One phenylalanine gives this site its character: it stands in a glycine-rich loop of the target, an exposed aromatic ring beside a helix studded with lysines. The target is a STAS/SEC14 domain-containing protein from Cytophagales, and the sequence shown may be only one domain of it. The binder is a nanobody, a single antibody domain that makes contact mainly through three loops, CDR1 to CDR3. Structures and binding outcomes alike are computed here; none is measured.

Target sequence: MPVTTINYRNKDIVLVDYTQCKTKEEMIDTIRLTAQVFKATPGKILTLSDFTGTFGSKEFMDESKKLSVEIFRAKTEKAAVIGITGVKKVLLKSFNAFSINKIPFETKEEALEYLVAE

Starting binder sequence: EVQLVESGGGLVQPGGSLRLSCAASGRISSLNVMGWYRQAPGKGRELVAGIDAGSGFTGYADSVKGRFTISRDNAKNTLYLQMNSLRPEDTAVYYCAFEEPDDSPKNLKEKEYWGQGTLVTVSS

Backbone model:
Amino acid sequence: MPVTTINYRNKDIVLVDYTQCKTKEEMIDTIRLTAQVFKATPGKILTLSDFTGTFGSKEFMDESKKLSVEIFRAKTEKAAVIGITGVKKVLLKSFNAFSINKIPFETKEEALEYLVAE
Amino acid sequence: EVQLVESGGGLVQPGGSLRLSCAASGRISSLNVMGWYRQAPGKGRELVAGIDAGSGFTGYADSVKGRFTISRDNAKNTLYLQMNSLRPEDTAVYYCAFEEPDDSPKNLKEKEYWGQGTLVTVSS
């Protein structure tokens, strides 16, 4: 299941795992499932997305922008990403301008600490 | 093995333009991210612009938005950086970089390839 909820230090975190996606369609299916989980979850959400080994598509970017306007902006307290390295960082900055602000971290542990802080 | 060769650097007056090229040779995955970095004297290397080969999506550092345009020639494995309205602050050695999936077992990190750099000097 690419979208799961864990409890970390008494806070629920929605984990979104893109690492097994092999096609743009699987990436789109995953973000659509994420949106359904957000809709079904009361309150604001802490989320961590893992993009390790993935590369983008126009269709995924368009769908992500759409779902951000419809669901994620209203439902997200904090968002973190891992698996964004090198040149992908400027791509993330451009993407954040059209969606929610996702903070990149080098490790899952760093991302989880950020999400539960404050 | 991938080799990257930058060209197109030179001396230009403020307000001028240059077009940098980065030719890639060797085997390259069609799933790659390409970019330009620069390093000014006495400063760290900074990411200037990137393009994702799969999506065509581009991104730019704030300092160059609206002045620089990254593009690629899909048929030639060549990356370009069109630099307009150049300023003295753009003076740096410019490097191209390619990132692609590492096909090694257990390793999810991308492979990175770097060129040798091309000098851009913006001076009166």

Numbering is sequential along each chain. The phenylalanine is target F55. In the starting model, binder L31, V33 and P101 rest against it. Binder V33, Y37 and L47 cover target V87, and binder F57 sits among target M61, L91, S94 and F95. Polar contacts surround this greasy core: binder E110 pairs with target K88 and T85, E99 bonds to the backbone of V87, and D52 bonds to the backbone of G56. Each round below mutates the best design so far, called the reference.

## Round 1

Three mutations come together: G to L at position 50 (CDR2), E to A at position 99 and L to Y at position 108 (both CDR3). In the reference, G50 lightly touches target V87, V90 and L91, E99 lies against G86 and V87 and bonds to the V87 backbone, and L108 sits on T52. The triple variant's engagement with the target likely fades, and the reference stands. The model offers no reliable placement for the variant, so its new contacts are unknown. One plausible factor is that alanine cannot replace the side-chain hydrogen bond of E99, but the three changes are not separated.

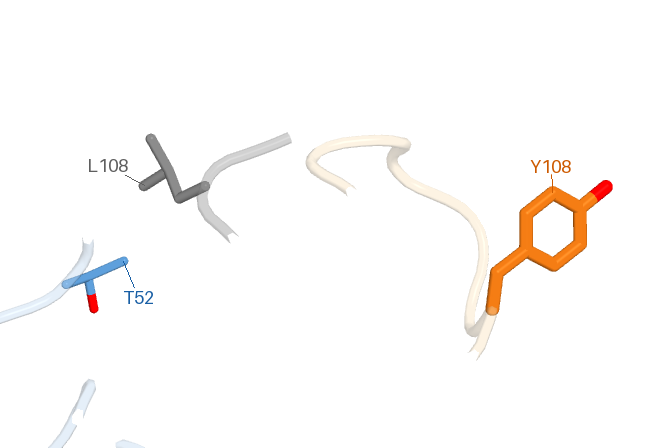
L to Y at position 108, with the variant laid onto the earlier design's pose, near target T52; the old side chain is gray, the new one orange and the target blue. Dashes in these pictures mark polar contacts in a single prediction; the discussion ignores those that don't recur across predictions.

## Round 2

A single mutation, G to H at position 50, tests the CDR2 spot that grazes target V87, V90 and L91. Given this change, the model would expect binding that is diminished, and the reference stays. No trustworthy pose emerges. The likely reason is bulk: glycine has no side chain, and histidine must fit a ring into a place where the binder already runs close to the target helix.

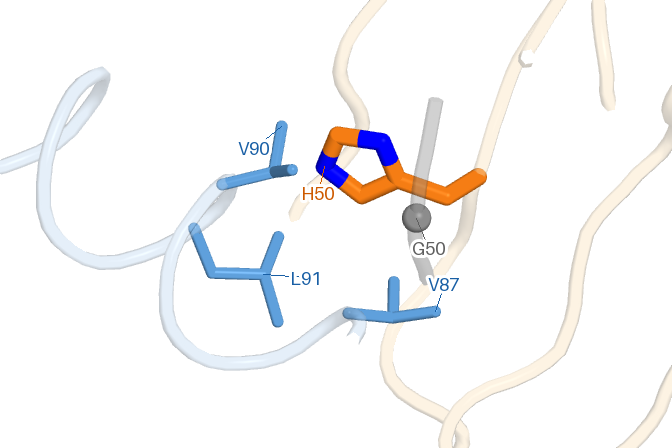
G to H at position 50, shown with target V87, V90 and L91.

## Round 3

Four mutations are combined: M to Q at position 34 (CDR1), A to V at position 53 and S to T at position 55 (both CDR2), and E to A at position 99 (CDR3). M34 only brushes target V87, A53 has no lasting contact, S55 lies against G56 and S57, and E99 holds G86 and V87. If you make these four changes in this binder, predicted binding to the target goes down, so the reference is kept. The variant's position is too uncertain to read contacts from. Losing the polar end of E99 may again contribute, though the set does not isolate it.

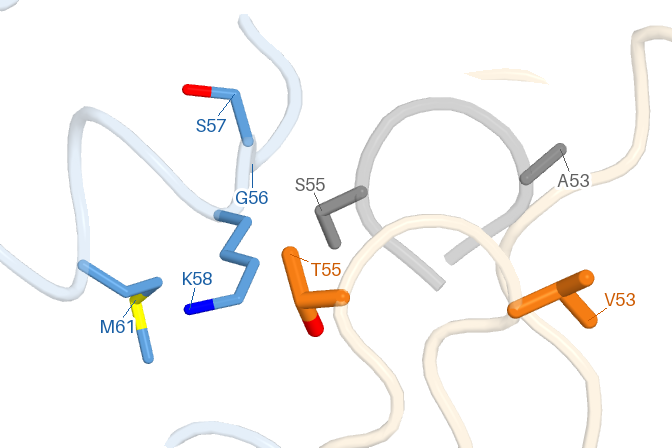
S to T at position 55 and A to V at position 53, near target G56, S57, K58 and M61.

## Round 4

This round joins L to I at position 31 (CDR1) with G to M at position 50, I to L at position 51 and G to Y at position 59 (all CDR2). L31 covers target F55; G50 and I51 skim the helix at V87 and L91, with G50 also near V90; G59 lightly meets V90, L91 and S94. The variant's engagement with the target likely fades, and the reference is unchanged. The model does not settle on a placement. Two glycines facing the helix become large side chains, so crowding is a reasonable inference.

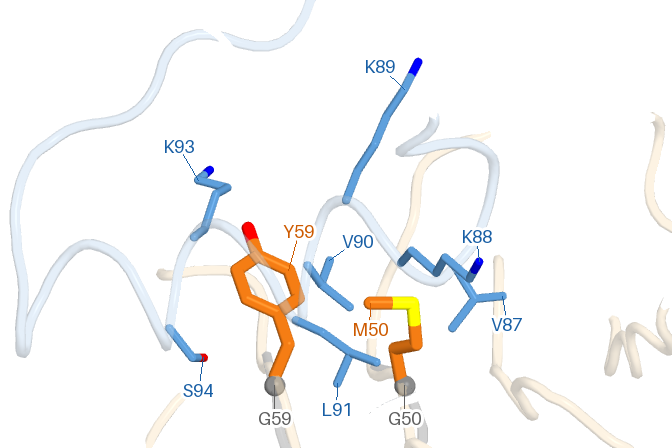
G to M at position 50 and G to Y at position 59, with the variant laid onto the earlier design's pose, near target V87, K88, K89, V90, L91, K93 and S94.

## Round 5

One mutation is made, E to Q at position 99 in CDR3, where the glutamate rests on target G86 and V87 and bonds to the V87 backbone. Given this change, the model would expect binding that is greatly improved, and Q99 enters the reference. Q99 now bonds to the backbone of both T85 and V87 while staying against G86. Elsewhere, binder L47 gains target K89 and E110 gains F55. A neutral amide can both donate and accept hydrogen bonds, which probably suits exposed backbone better than a charged carboxylate.

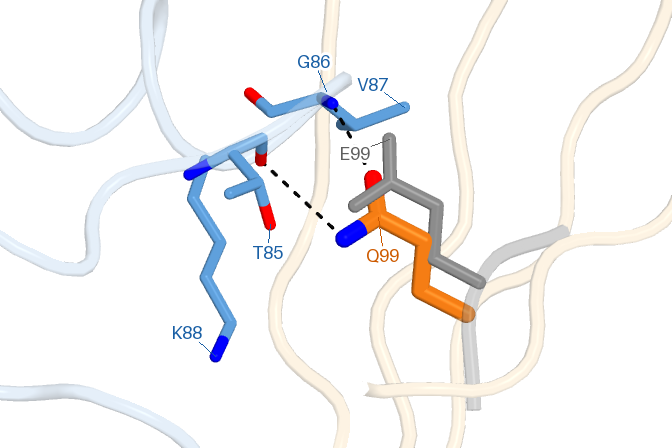
E to Q at position 99, beside target T85, G86, V87 and K88.

## Round 6

Four mutations follow: N to D at position 32 (CDR1), G to K at position 54 (CDR2), and A to V at position 97 and L to F at position 108 (both CDR3). N32 grazes target F55, G54 grazes G56, S57 and K58, A97 grazes V87, and L108 grazes T52 and G53. If you make these changes, predicted binding goes down sharply; the reference holds. D32 does form a salt bridge with K88, V97 sits on V87 and F108 on T52, but K54 finds no lasting partner. Binder L31 and V33 both lose F55, and that lost greasy contact may outweigh the added charge pair.

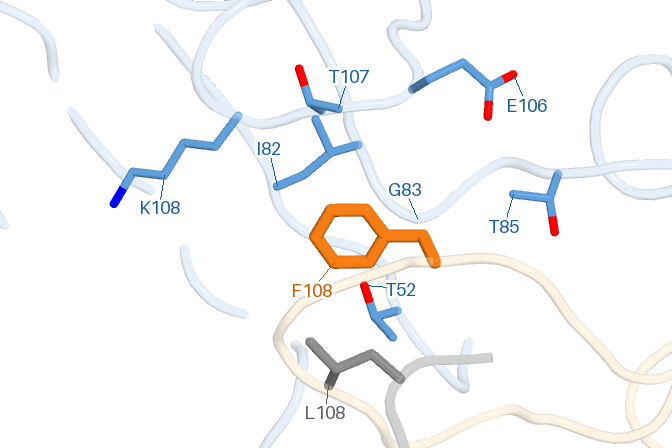
L to F at position 108, with the old binder laid onto the new pose, near target T52, I82, G83, T85, E106, T107 and K108.

## Round 7

The changes are S to N at position 55 and G to A at position 59 in CDR2, with Q to M at position 99 and E to N at position 110 in CDR3. S55 lies on target G56 and S57, and G59 touches V90, L91 and S94. Q99 bonds to the T85 and V87 backbone, while E110 bonds to T85 and the G53 backbone and pairs with K88. The variant's engagement with the target likely fades by a wide margin, leaving the reference in place. No dependable pose is available. Methionine cannot make the amide's hydrogen bonds and asparagine has no charge to offer K88, so lost polar contacts are a fair suspicion.

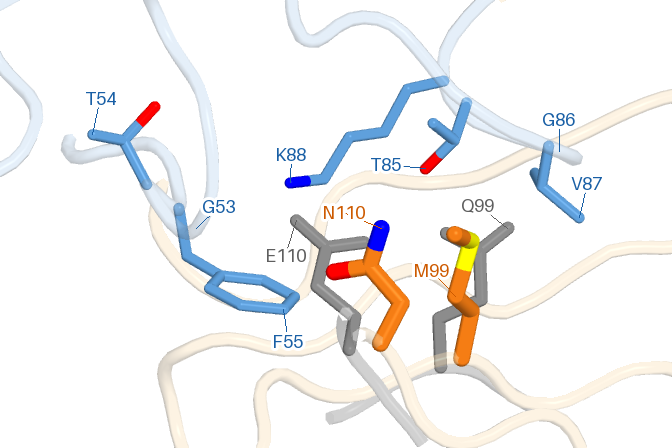
E to N at position 110 and Q to M at position 99, with the variant laid onto the earlier design's pose, near target G53, T54, F55, T85, G86, V87 and K88.

## Round 8

N to S at position 32 (CDR1) is paired with P to I at position 101 and D to R at position 103 (both CDR3). N32 brushes target F55, P101 rests on it, and D103 has no lasting contact. Given these three mutations, the model would expect binding that is diminished, so none is carried forward. Yet I101 now covers G53 and F55, and R103 reaches F55 and the backbone of C21 and G53. Binder V33 and E110 let go of F55 in exchange. The contacts alone do not explain the drop.

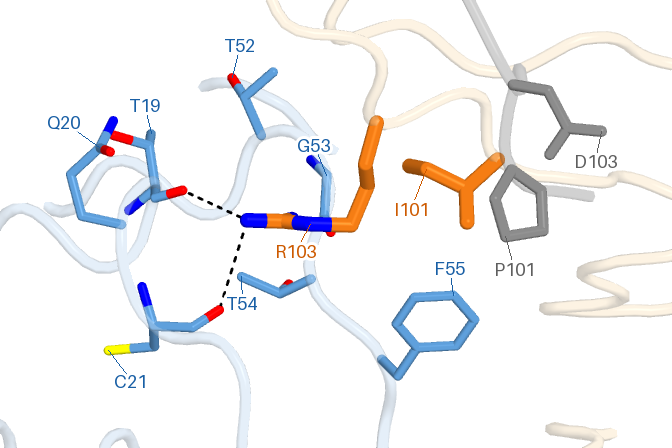
D to R at position 103 and P to I at position 101, with the old binder laid onto the new pose, near target T19, Q20, C21, T52, G53, T54 and F55.

## Round 9

The set is G to E at position 35 (CDR1) with E to Q at position 100, K to P at position 106 and L to K at position 108 (all CDR3). G35 skims target V87, E100 skims F55, K106 has no steady contact, and L108 lightly touches T52 and G53. If you make these changes, predicted binding drops steeply, and the reference remains. E35 bonds to the V87 backbone, Q100 still skims F55, P106 stays unengaged, and K108 moves onto target K22. Binder V33 loses K88 and L91, and Y37 loses its bond to the V87 backbone. Setting one lysine against another is probably unhelpful, since like charges repel.

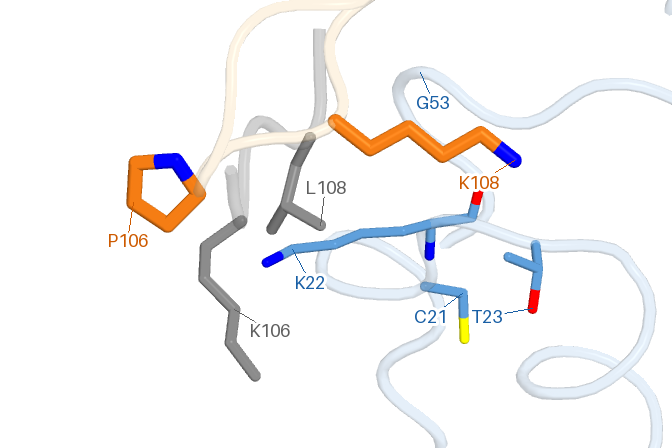
L to K at position 108 and K to P at position 106, with the old binder laid onto the new pose, near target C21, K22, T23 and G53.

## Round 10

V to A at position 33 (CDR1) joins P to I at position 101 and D to R at position 103 (both CDR3). V33 touches target F55, V87, K88 and L91, P101 lies on F55, and D103 has no lasting partner. The variant's engagement with the target likely intensifies, and all three mutations enter the reference. A33 keeps only K88, while I101 spans G53, T54 and F55, and R103 meets F55 and bonds to the C21 backbone. Binder S30 and N32 also move onto F55, though L31 leaves it, D52 loses the G56 backbone and Q99 the V87 backbone. Greater coverage of F55 may explain the gain, but no single mutation can claim it.

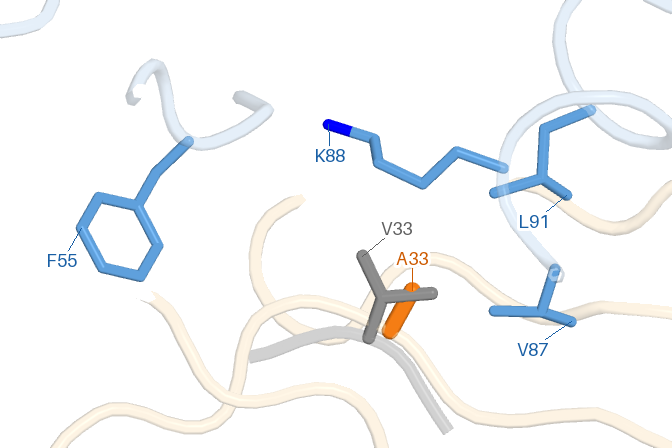
V to A at position 33, near target F55, V87, K88 and L91.

## Round 11

Four mutations are tried: M to L at position 34 (CDR1), S to G at position 55 (CDR2), and I to Q at position 101 and R to S at position 103 (both CDR3). M34 lightly touches target V87, S55 lies on S57 and K58, I101 covers G53, T54 and F55, and R103 holds F55 and the C21 backbone. Given these changes, the model would expect binding that is much diminished, and the reference stands. L34 behaves like the methionine, Q101 merely grazes G53, and G55 and S103 have no steady contact. Binder S30 and N32 also come off F55. The likeliest cause is that small or polar replacements leave the target's ring exposed.

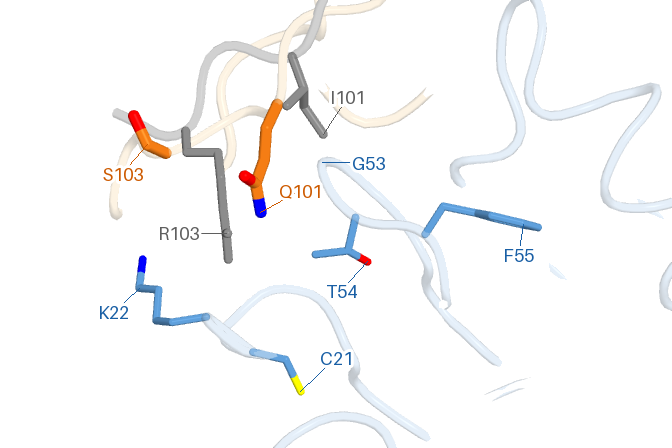
I to Q at position 101 and R to S at position 103, near target C21, K22, G53, T54 and F55.

## Round 12

Three CDR2 mutations are combined: G to D at position 50, G to S at position 54 and F to M at position 57. G50 skims target V90 and L91, G54 skims G56 and S57, and F57 is surrounded by M61, L91, S94, F95 and F98. If you make these changes, predicted binding falls heavily, so the reference is retained. The whole binder shifts to a different pose. D50 pairs with K24 but sits near the like-charged E59, S54 grazes K22 and T23, and M57 lies on K24. Losing the aromatic ring from its greasy pocket may be what frees the binder to move.

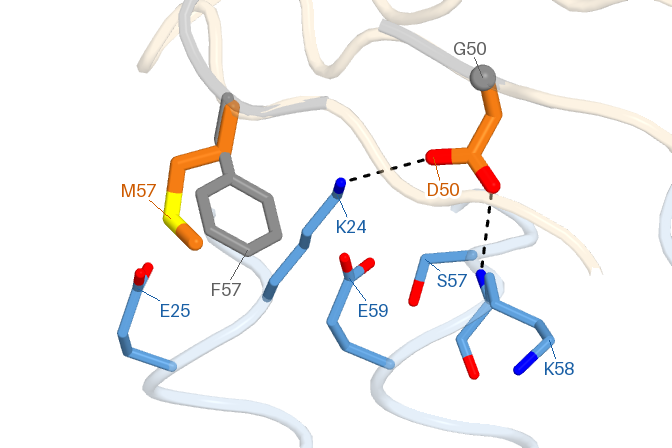
F to M at position 57 and G to D at position 50, with the old binder laid onto the new pose, near target K24, E25, S57, K58 and E59.

## Round 13

The mutations are S to G at position 30 and N to S at position 32 (both CDR1), G to R at position 54 (CDR2) and E to I at position 112 (CDR3). S30 rests on target F55, N32 on F55 and K88, G54 barely meets G56 and S57, and E112 touches G86 and bonds to the V87 backbone. The variant's engagement with the target likely intensifies, and all four mutations join the reference. R54 now lies against F55, S32 stays there, and G30 and I112 make only light contact. Binder Q99 regains the V87 backbone and E110 its salt bridge with K88, while D52 gives up its own pairing with K88. Arginine's long side chain probably helps cover the ring, though the four changes are not separated.

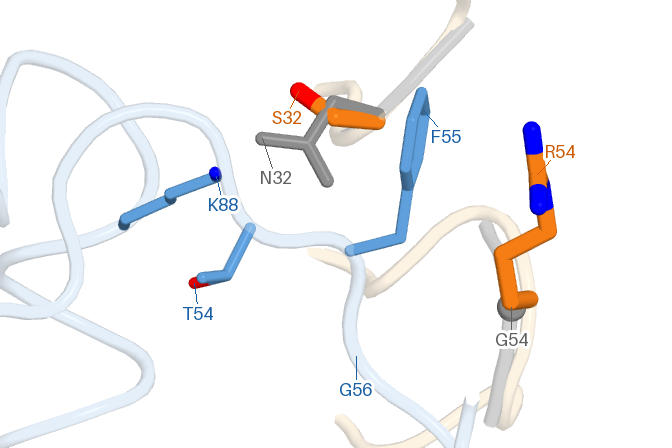
N to S at position 32 and G to R at position 54, near target T54, F55, G56 and K88.

## Round 14

G to Y at position 35 (CDR1) is combined with R to L at position 54 and S to E at position 55 (both CDR2). G35 grazes target V87, R54 rests on F55, and S55 lies on S57 and K58. Given these changes, the model would expect binding that is far weaker, and the reference is kept. The prediction yields no pose worth interpreting. Tyrosine is much larger than glycine, so a clash near V87 is possible, but the contacts cannot confirm it.

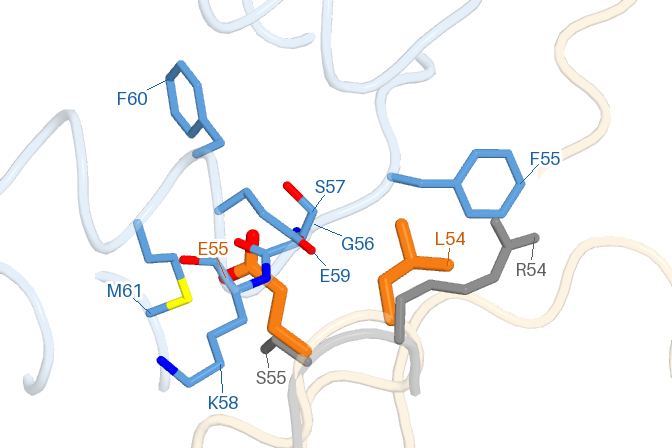
S to E at position 55 and R to L at position 54, with the variant laid onto the earlier design's pose, near target F55, G56, S57, K58, E59, F60 and M61.

## Round 15

This round brings S to Y at position 32 (CDR1) together with I to G at position 51, S to W at position 55 and F to L at position 57 (all CDR2). S32 sits on target F55, I51 skims V87 and L91, S55 lies on S57 and K58, and F57 fills the pocket of M61, L91, S94, F95 and F98. If you make these changes, predicted binding goes far down, and the reference survives. Y32 loses its contact, G51 keeps a trace of V87, W55 covers K24 and S57, and L57 reaches M61 and L91 but no longer S94, F95 or F98. Binder R54 also leaves F55. Leucine is greasy but smaller than phenylalanine, which may leave the pocket underfilled.

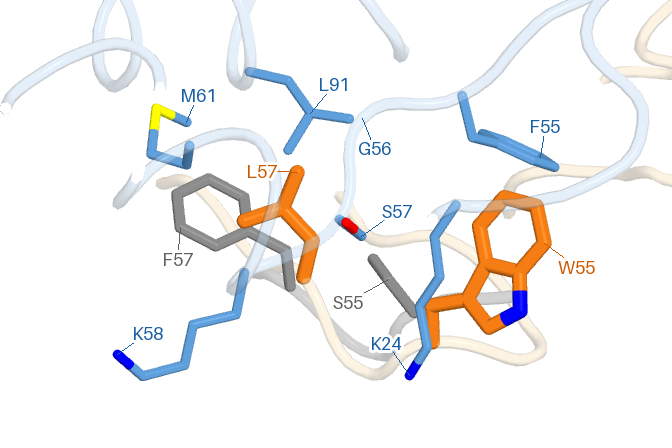
F to L at position 57 and S to W at position 55, with the old binder laid onto the new pose, near target K24, F55, G56, S57, K58, M61 and L91.

## Round 16

The mutations are M to L at position 34 (CDR1), T to V at position 58 (CDR2), and R to K at position 103 and E to A at position 110 (both CDR3). M34 skims target V87, T58 skims L91 and S94, R103 bonds to the G53 backbone, and E110 forms a salt bridge with K88. The variant's engagement with the target likely fades severely, so the reference does not change. L34 and V58 keep the same light contacts, but K103 finds no steady partner and A110 only grazes T85. Binder S32 also leaves F55. Removing the negative charge opposite K88 is a probable contributor.

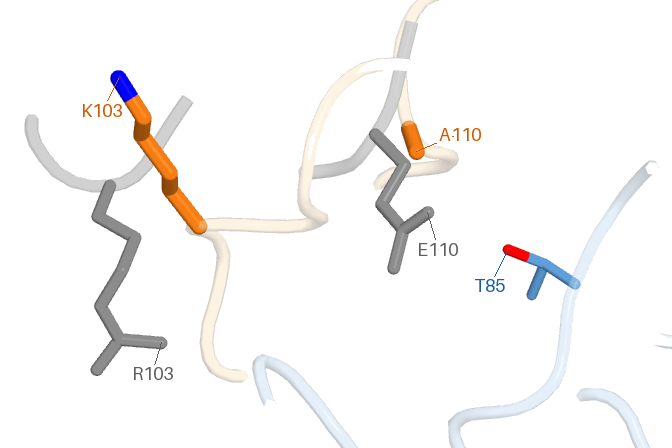
R to K at position 103 and E to A at position 110, with the old binder laid onto the new pose, near target T85.

## The best design

The best design is the reference set in round 13. It differs from the start by S30G, N32S, V33A, G54R, E99Q, P101I, D103R and E112I, and its predicted binding is far better than the starting binder's.

Final binder sequence: EVQLVESGGGLVQPGGSLRLSCAASGRISGLSAMGWYRQAPGKGRELVAGIDARSGFTGYADSVKGRFTISRDNAKNTLYLQMNSLRPEDTAVYYCAFQEIDRSPKNLKEKIYWGQGTLVTVSS

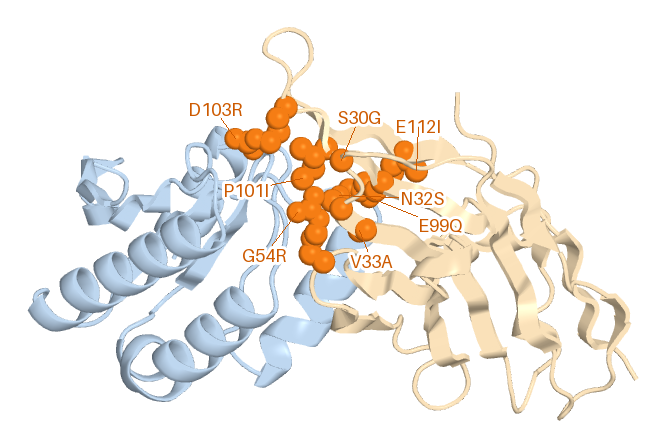
The whole final complex, with the target in pale blue, the binder in pale orange and the side chains that differ from the start as orange spheres.

## What this target wants from a binder

The predictions favor covering target F55 from several sides. In the final model S32, R54 and I101 do this, with a greasy side chain at 101 and a long, positively charged one at 54. The support is indirect, because these mutations always arrive in groups, and S32 and I101 also appear together in a weaker variant.

They also favor an aromatic ring at position 57, in the pocket of M61, L91, S94, F95 and F98; the sets that put methionine or leucine there fare much worse. Position 99 has the clearest evidence: glutamine alone brings a large predicted gain, bonding to the backbone of T85 and V87, while sets with alanine or methionine there lose. Position 110 appears to want a negative charge facing K88, and position 103 an arginine reaching the loop backbone, since lysine and serine there occur only in weaker sets.

Position 50 is best left as glycine: histidine alone lowers predicted binding, and every set with a larger residue there does too. Serine at 55 looks worth keeping, as all five replacements fall in losing sets. The framework contributes as well, with Y37 and L47 on V87 and D62 paired with K93, though none of these was varied. Finally, a new contact is not a gain in itself: several weaker variants add salt bridges or hydrogen bonds while losing their hold on F55 or the pocket around F57.